# Antibody replacements at a helical face of the toxin RelE

The antibody Fv reviewed here covers a helical surface of RelE, an addiction module toxin from the Bacteroidota/Chlorobiota group. That surface is rich in lysine and arginine, with small polar residues and hydrophobic side chains between them. The structures are models, and each verdict on whether a change helps, harms or spares binding comes from computation rather than measurement.

Target sequence: MKVHLIRKETIQAYTLKNARSKSSFRLWLTAIRFADWQAPEDIQDTFGAADLLGNGSNRVVFDIGGNNYRMICKYAFGEKQVHLFVCWIGTHAAYDKLCKHNEQYTVNLY

Starting antibody: VH: EVQLVQSGGGLVKPGGSLRLSCAASGITFSDSWMSWVRQAPGKGLEWVSVIDSGGDTAYADSVKGRFTISRDNSKNTLYLQMNSLRAEDTAVYYCARENNDDDDDDAFDYWGQGTLVTVSS VL: DIQMTQSPSSLSASVGDRVTITCRASQSISNYLNWYQQKPGKAPKLLIYAANKLQSGVPSRFSGSGSETEFTLTISSLHPDDFATYYCQQTSLYSPITFGQGTKVEIK

Computed backbone of the complex, before any changes:
């Protein structure tokens, strides 16, 4: 199924404030164009380092720029397309702080 | 001095395969983002593929599923494996380094000399 | 994908002339635009990045301006070494990298 990202503008706003992230997100956005996912585990076929969070959260964490950034998305598998919602973007260090408080399952900045 | 030295081009029939190489010196190759850019005879520039320092890749729509970009950091060498070649793949292929050291720079600051690939019956 | 349209496609000019080349994006690309020079049989050479920043080693007669959808490369006083084809390139998040079709600058 084709992936529908909600929203590219959220990523753009982050890169305008964090200019060093731009190239890494451009690569990620280019790769997502060819994603064809039928189930959550297929996300890892496109993004091998992606972390499916579990706990019924329907969330995945993408590594952006290796160890530099993390992006938390929520997914919904429909009949014709996958909806992918951007929940949070931050540095790896900020993501580690979220995890210390188990906030990665619930955070929603956007 | 930065140098990107290319090899591996030539003449191939439609449906054939070629592997291009780009050997780098004068840069920290393992930290560099590398791209392939092609130029059909008498035409403009077309981005083909990128590989980042961590090995993540992306491709232009026109080559996805047929071309594979890869790198060998121990040899400071970038590769492009081209399969299922078509006449429209005929071009000079350049390797290029993307400068992403600055906050607002995604430009190709170093280029190889170019390698001609001709796909003809 | 974002289409980059250059104008003119070619021009003839004399040494010492002021030359202006325009690049138009099909949608806003902020300042994510680069300019390259390419001579026959040679690889492209980066001139301008981030719309208006001069690459190291490029003569100061080259300058860039513009933002959003309309960008200009200017050569304030054309030199014999400046006869080449010029390309703009966008690196925005909304599209894979795309180039303009090129502008050929010839000596009159």
């Amino acid at each position: 199924m084709k992936v529908h990202l909600i929203r590219k503008e959220t990523i753009q706003a982050y890169t305008l404030k964090n200019a060093r992230s731009k190239s890494s997100f451009r690569l990620w956005l280019t790769a997502i164009r060819f994603a064809d996912w039928q189930a959550p585990e297929d996300i890892q076929d496109t993004f091998g380092a992606a972390d499916l969070l579990g706990n019924g959260s329907n969330r995945v964490v993408f590594d952006i720029g290796g160890n530099n950034y993390r992006m938390i998305c929520k997914y919904a598998f429909g009949e014709k397309q996958v909806h992918l919602f951007v929940c949070w973007i931050g540095t790896h260090a900020a993501y580690d702080k979220l995890c210390k408080h188990n906030e990665q399952y619930t955070v929603n900045l956007y | 001095e930065v140098q990107l030295v290319q090899s591996g081009g030539g003449l191939v029939k439609p449906g054939g395969s070629l592997r291009l190489s780009c050997a780098a010196s004068g840069i920290t190759f393992s930290d560099s983002w590398m791209s392939w850019v092609r130029q059909a005879p008498g035409k403009g520039l077309e981005w083909v593929s990128v590989i980042d320092s961590g090995g993540d890749t992306a491709y232009a729509d026109s080559v996805k599923g047929r071309f594979t970009i890869s790198r060998d950091n121990s040899k400071n060498t970038l590769y492009l494996q081209m399969n299922s070649l078509r006449a429209e793949d005929t071009a000079v292929y350049y390797c290029a380094r993307e400068n992403n050291d600055d906050d607002d720079d995604d430009a190709f600051d170093y280029w190889g000399q170019g390698t001609l690939v001709t796909v003809s019956s | 994908d974002i289409q980059m349209t250059q104008s003119p496609s070619s021009l003839s000019a004399s040494v010492g002339d002021r030359v202006t080349i325009t690049c138009r994006a099909s949608q806003s690309i902020s300042n994510y635009l680069n300019w390259y020079q390419q001579k026959p049989g040679k690889a492209p050479k980066l001139l301008i990045y981030a719309a208006n920043k001069l690459q190291s080693g490029v003569p100061s007669r080259f300058s860039g301006s513009g933002s959003e959808t309309e960008f200009t490369l200017t050569i304030s006083s054309l030199h014999p070494d400046d006869f080449a084809t010029y390309y703009c390139q966008q690196t925005s998040l909304y599209s894979p990298i795309t180039f303009g079709q090129g502008t050929k600058v010839e000596i009159k």

Residues are numbered sequentially along each chain, not by an antibody convention. Antibody residues are marked heavy or light, and the others belong to the target.

In the starting model, acidic residues of heavy CDR-H3 form salt bridges with the target's Arg20, Lys22 and Arg26. Heavy Trp33 lies against Ser23, Ser24 and Leu27, while light CDR-L3 stretches from Lys8 and Gln12 to Arg33. Each mutant is built on the current lead, initially this design, and compared with it.

## Light Y32W + L33A

This pair of CDR-L1 replacements is predicted to bind more tightly than the starting design. Light Trp32 rests against the target's Lys22, as the tyrosine did, while light position 33 has no steady contact as either leucine or alanine. Nearby, light Thr91 gains a backbone hydrogen bond to Arg26, and light Tyr94 loses contact with Lys8.

The broader indole ring may cover the lysine's aliphatic stem better, and the smaller neighbor may let the loop settle differently. Neither replacement is tested alone, so the credit is shared. Both are carried forward.

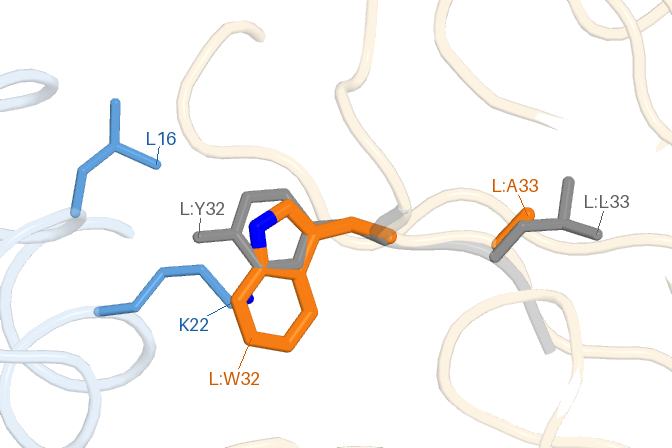
Light Y32W + L33A near target Leu16 and Lys22, with old side chains in gray, new ones in orange and target residues in blue. Only one of the repeated predictions is pictured each time, with dashes for its possible hydrogen bonds; the text follows the consensus of the predictions, so the two can differ.

## Heavy D104G

The predicted effect of this CDR-H3 replacement is positive. Heavy Asp104 had no steady partner, whereas the glycine makes a backbone hydrogen bond to the target's Lys22. The salt bridge with Arg20 passes from heavy Asp103 to heavy Asp102. Heavy Val50 loses its contact with Leu27, and heavy Glu98 its hydrogen bond to Ser23.

Glycine allows backbone angles that other residues resist, and here it also removes a charge from a crowded run of aspartates. Either could help the loop fit the basic surface. This mutant becomes the current lead.

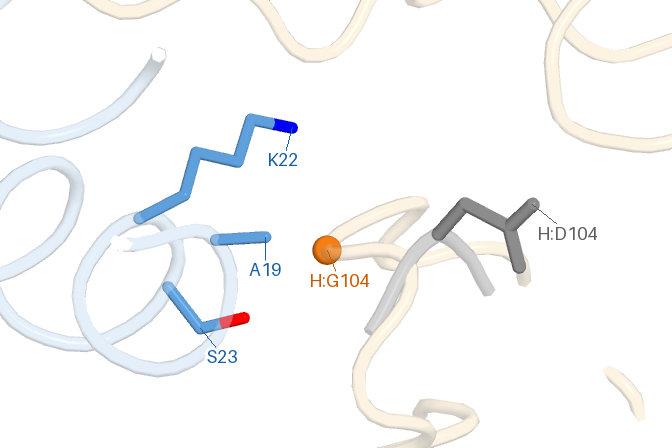
Heavy D104G, shown with target Ala19, Lys22 and Ser23.

## Heavy A58G

With glycine at this CDR-H2 position, the antibody is predicted to bind much more weakly. The methyl group of heavy Ala58 sat against the target's Thr30, but glycine only grazes Thr30 and Leu27. Heavy Trp47, in the framework, also loses its contact with Thr30.

The alanine probably completes a small, snug patch around the threonine, and removing it may both leave a gap and loosen the backbone. The current lead keeps alanine.

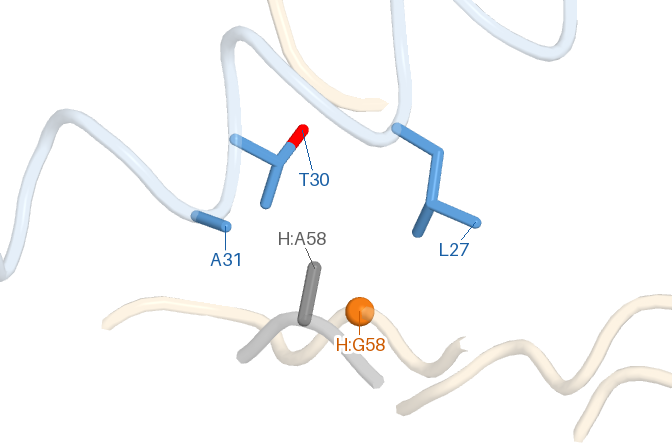
Heavy A58G, shown with target Leu27, Thr30 and Ala31.

## Light T91Q + Y94T

Weaker binding is predicted for these two CDR-L3 replacements. Light Gln91 keeps the backbone hydrogen bond to the target's Lys22 and leans on Arg26, but lacks the threonine's additional hydrogen bond to Lys22. Light Thr94 still touches Lys8 and Gln12, without the tyrosine's hydrogen bond to Gln12.

Heavy Asp106 also loses its salt bridge with Lys22 and its close fit against Ser23 and Arg26. Both replacements give up polar contacts, so the cost cannot be assigned to one. Neither is kept.

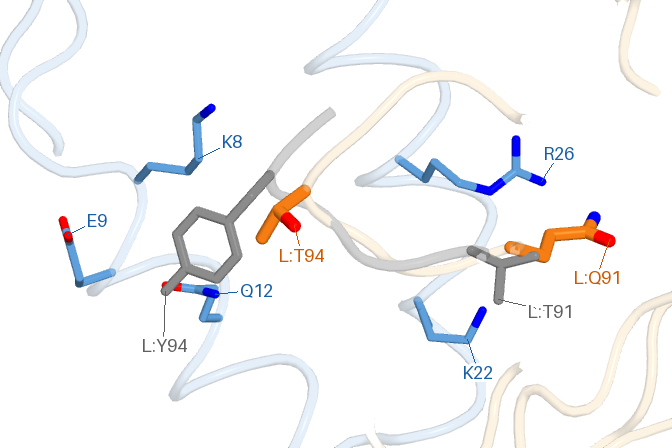
Light T91Q + Y94T, shown with target Lys8, Glu9, Gln12, Lys22 and Arg26.

## Heavy D106N + light T91F

This mutant, altered in both CDR-H3 and CDR-L3, is predicted to bind more weakly. Heavy Asp106 formed salt bridges with the target's Lys22 and Arg26, and the neutral asparagine retains only the hydrogen bond to Ser23. Light Phe91 keeps the backbone bond to Lys22 but trades the threonine's other hydrogen bond for contact with Arg26, which light Ile97 no longer touches.

Regained contacts, from heavy Val50 to Leu27 and heavy Glu98 to Ser23, do not compensate. Lost charge pairing and added bulk are both plausible causes. The current lead stands.

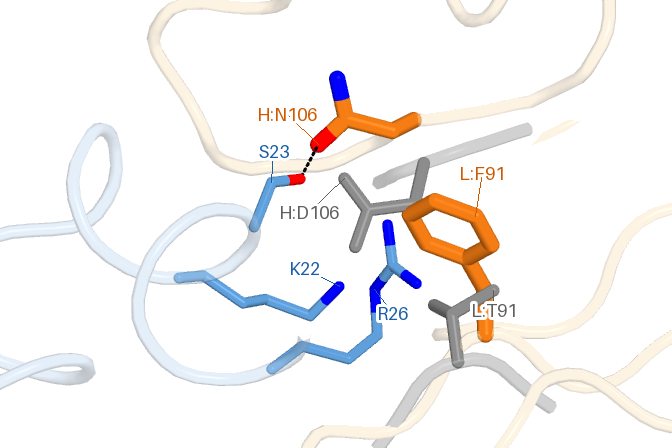
Heavy D106N + light T91F, shown with target Lys22, Ser23 and Arg26.

## Heavy E98V + light Y94I

The predicted effect is strongly negative, and the model finds no reliable placement of the antibody. In the current lead, heavy Glu98 of CDR-H3 pairs with the target's Arg26, while light Tyr94 touches Lys8 and hydrogen-bonds to Gln12. Valine and isoleucine side chains can supply neither polar interaction. That is a likely explanation, although the mutant's own contacts cannot be read. Both replacements are dropped.

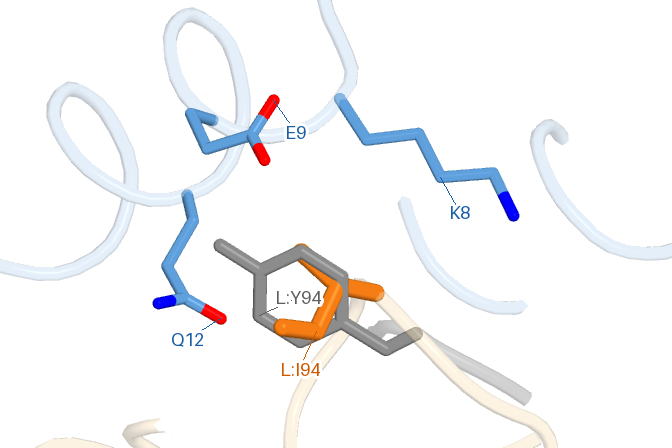
The light Y94I replacement, shown with target Lys8, Glu9 and Gln12.

## Light S92Y

Tyrosine at this CDR-L3 position is predicted to weaken binding greatly, and no dependable complex emerges. Light Ser92 only brushes the target's Arg26, so lost contacts hardly explain the result. It does sit between light Thr91 and light Leu93, both closely engaged with the target, and a large ring may distort that stretch or collide with its surroundings. Serine stays.

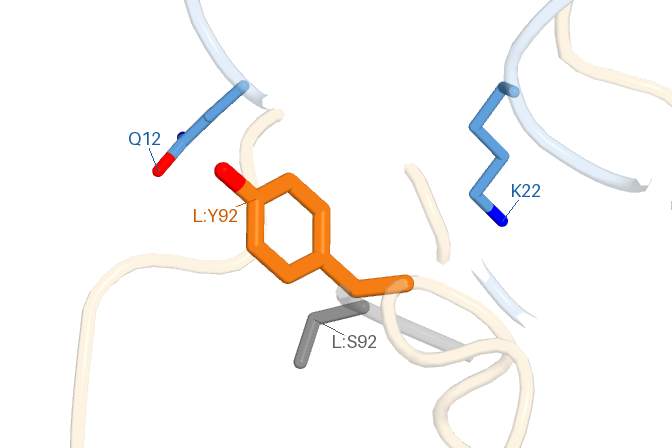
Light S92Y laid onto the earlier design's pose, with target Gln12 and Lys22.

## Heavy T57S + D102N

Predicted binding is essentially unchanged by this pair. In CDR-H2, heavy Thr57 had only glancing contact with the target's Leu27 and Ala31, and serine merely skims Leu27. In CDR-H3, heavy Asn102 gives up the aspartate's salt bridge and close contact with Arg20, and just reaches Ala19.

The Arg20 salt bridge therefore seems dispensable, perhaps because water competes for it, unless the serine offsets its loss. The current lead is retained.

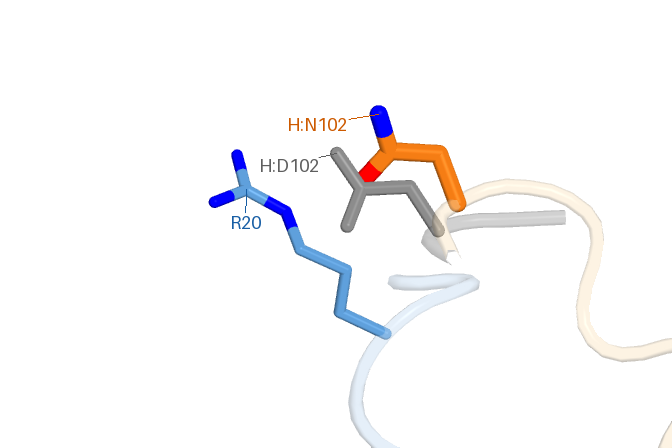
The heavy D102N replacement, shown with target Arg20.

## Light S30I

Here the antibody is predicted to bind more tightly. Light Ser30, in CDR-L1, scarcely reached the target's Leu16, whereas isoleucine fits against both Leu16 and Gln12. A branched hydrocarbon suits the leucine and the methylene groups of the glutamine, so the gain probably comes from burying surface that serine left open. Light Ile30 joins the current lead.

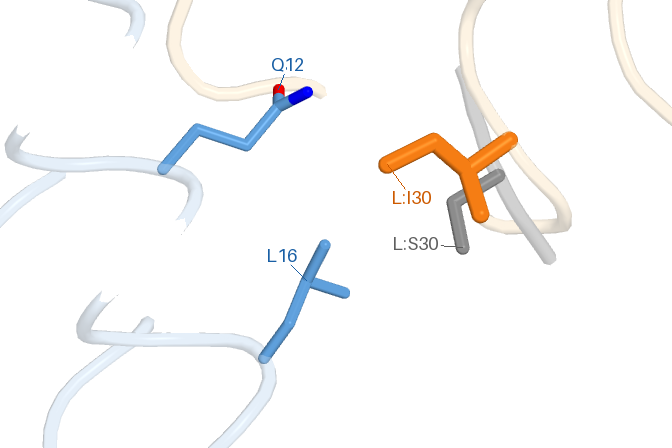
Light S30I, shown with target Gln12 and Leu16.

## Heavy D52K + light S92L

Much weaker binding is predicted, with no trustworthy arrangement of the complex. Heavy Asp52, in CDR-H2, lay against the target's Leu27, and light Ser92 lightly touched Gln12 and Arg26. Lysine brings positive charge toward an already basic face, while leucine adds bulk where tyrosine fared badly. Either could be responsible, and neither is adopted.

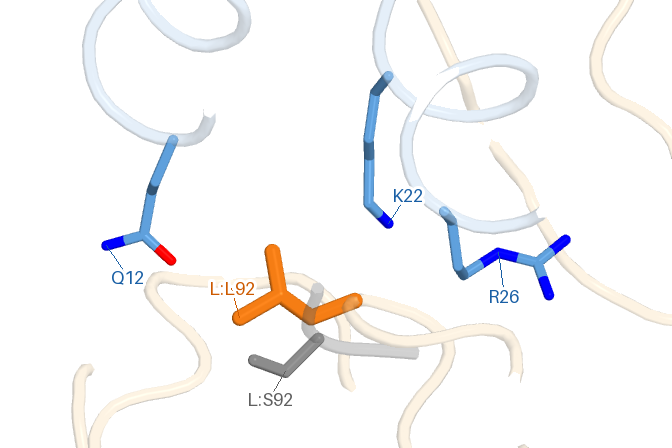
Light S92L laid onto the earlier design's pose, with target Gln12, Lys22 and Arg26.

## Heavy W33Y + D106N

The predicted effect of this combination is negative, and large. In CDR-H1, heavy Tyr33 still touches the target's Ser23 and hydrogen-bonds to Ser24, but loses the tryptophan's contact with Leu27. Heavy Asn106 hydrogen-bonds to Lys22, Ser23 and Arg26, without the aspartate's salt bridges.

Heavy Asp105 also loses a salt bridge with Lys22, and heavy Asn100 and light Pro96 lose contact with Ser23 and Thr30, respectively. New hydrogen bonds, including those from heavy Glu98 and heavy Gly104, apparently cannot replace the lost charge pairing and hydrophobic cover. The pair is discarded.

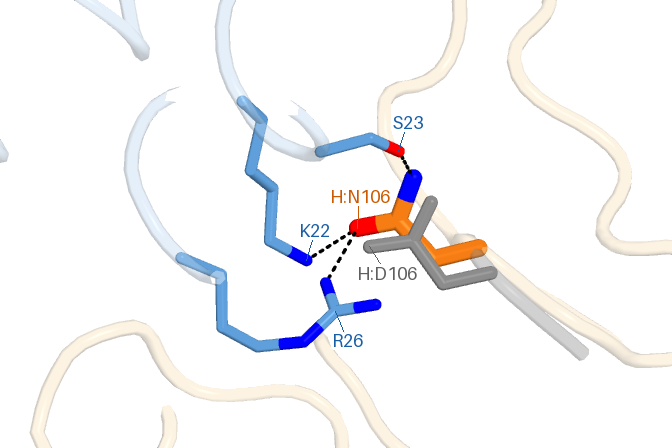
The heavy D106N replacement, shown with target Lys22, Ser23 and Arg26.

## Light T91F

On its own, this replacement is predicted to bind far more weakly. As before, light Phe91 keeps the backbone bond to the target's Lys22 and contacts Arg26, but loses the threonine's other hydrogen bond. Heavy Gly104 gains a backbone bond to Lys22, while heavy Asp105 loses its salt bridge there. Heavy Asn100 and heavy Trp47 lose contact with Ser23 and Thr30, respectively.

These scattered losses suggest that the ring disturbs how both chains sit. Phenylalanine may thus account for the earlier result with heavy D106N, though the lead has since changed. Threonine remains.

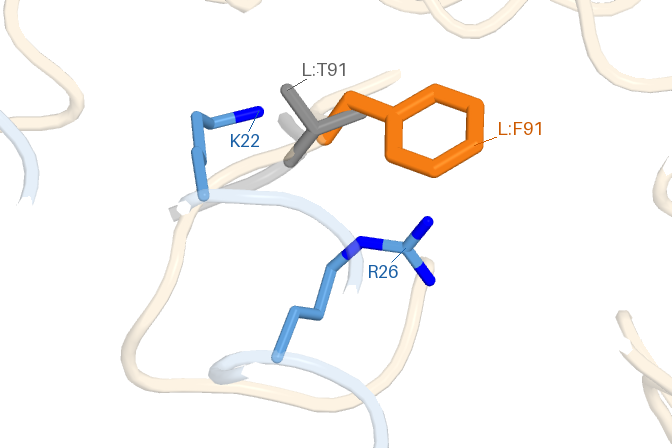
Light T91F, shown with target Lys22 and Arg26.

## Light Y94L

The leucine mutant is predicted to bind more weakly. Light Tyr94 lay along the target's Lys8, Glu9 and Gln12 and hydrogen-bonded to Gln12. Leucine still touches Lys8 and Gln12, but loses Glu9 and the hydrogen bond, and neighboring light Leu93 loses contact with Gln12.

Tyrosine's reach and hydroxyl seem to suit this polar patch, which also fits the mutants carrying threonine or isoleucine here. The current lead is unchanged.

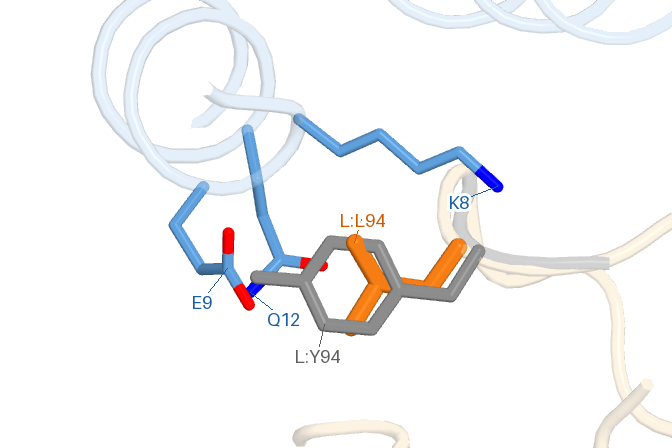
Light Y94L, shown with target Lys8, Glu9 and Gln12.

## Heavy D102W

A large drop in predicted binding follows this replacement. Heavy Trp102 lies against the target's Ala19 and Arg20 but cannot form the aspartate's salt bridge. Since the mutant with asparagine also lacked that bridge and held level, the contacts alone do not explain the drop. The bulky ring may fit this flexible, polar loop poorly. Aspartate is kept.

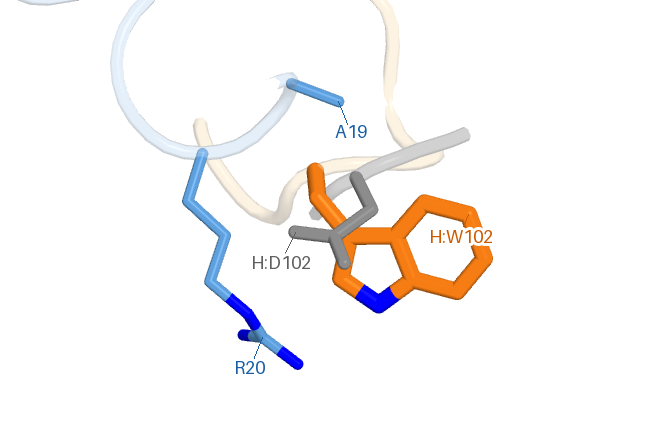
Heavy D102W, shown with target Ala19 and Arg20.

## Light I30F + S92R

This mutant is predicted to bind much more weakly, and its position on the target cannot be modelled with confidence. Light Ile30 had fitted against the target's Gln12 and Leu16, and light Ser92 had grazed Gln12 and Arg26. Arginine adds both bulk and positive charge near Arg26, and every larger residue tried at light position 92 accompanies an uncertain complex. The effect of phenylalanine at light position 30 therefore remains unknown. Neither replacement is carried forward.

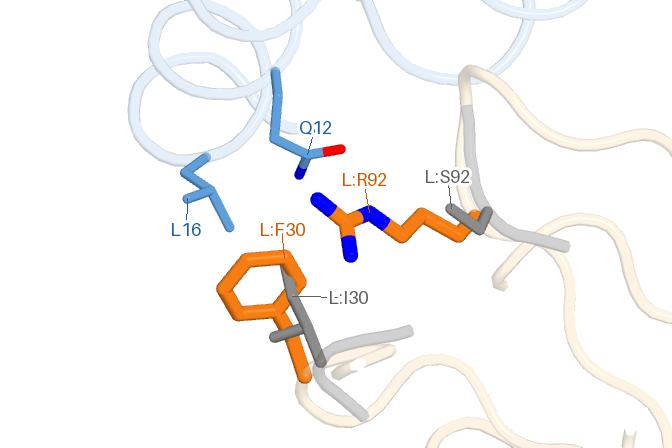
Light I30F + S92R, shown with target Gln12 and Leu16.

## The final design and what the target wants

The best design combines heavy D104G with light S30I + Y32W + L33A. It is predicted to bind far more tightly than the starting antibody, and its interface is modelled with confidence.

Final antibody: VH: EVQLVQSGGGLVKPGGSLRLSCAASGITFSDSWMSWVRQAPGKGLEWVSVIDSGGDTAYADSVKGRFTISRDNSKNTLYLQMNSLRAEDTAVYYCARENNDDDGDDAFDYWGQGTLVTVSS VL: DIQMTQSPSSLSASVGDRVTITCRASQSIINWANWYQQKPGKAPKLLIYAANKLQSGVPSRFSGSGSETEFTLTISSLHPDDFATYYCQQTSLYSPITFGQGTKVEIK

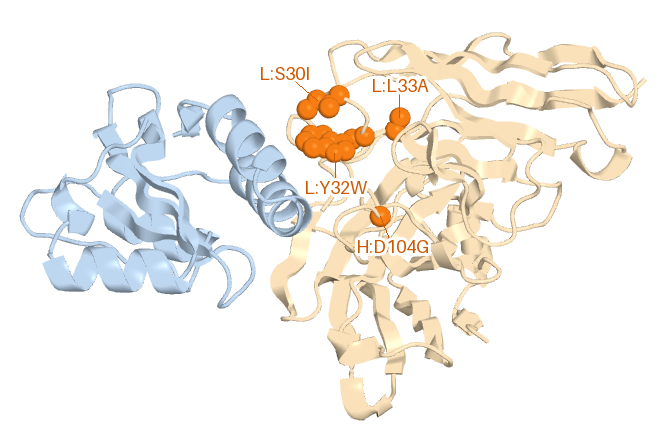
The whole final complex, with the target in pale blue, the antibody in pale orange and side chains that differ from the start as orange spheres.

The predictions favor acidic and small polar residues around the target's Lys22, Ser23 and Arg26. Heavy Glu98, Asp105 and Asp106 supply salt bridges there, although none is tested alone, and light Thr91 supplies hydrogen bonds. Glycine is preferred to aspartate at heavy position 104, perhaps for loop shape, since its backbone bond is absent from the final model. Pairing with Arg20 appears optional.

Around this charged center, the predictions favor closely fitted nonpolar surfaces. Light Ile30 and Trp32 cover Gln12 and Leu16, heavy Trp33 covers Leu27, and heavy Ala58 meets Thr30. The polar patch at Lys8, Glu9 and Gln12 prefers light Tyr94, with its ring and hydroxyl. Light Leu93, spanning from Ile11 to Leu29, and the salt bridges from heavy Asp61 and light Asp1 to Arg33 are also part of the modelled interface, but remain untested.

The predictions argue against bulk at light positions 91 and 92 or heavy position 102, against trimming heavy Ala58, and against shorter substitutes for light Tyr94. With less certainty, they also disfavor neutralizing the central acids or bringing positive charge to this basic face.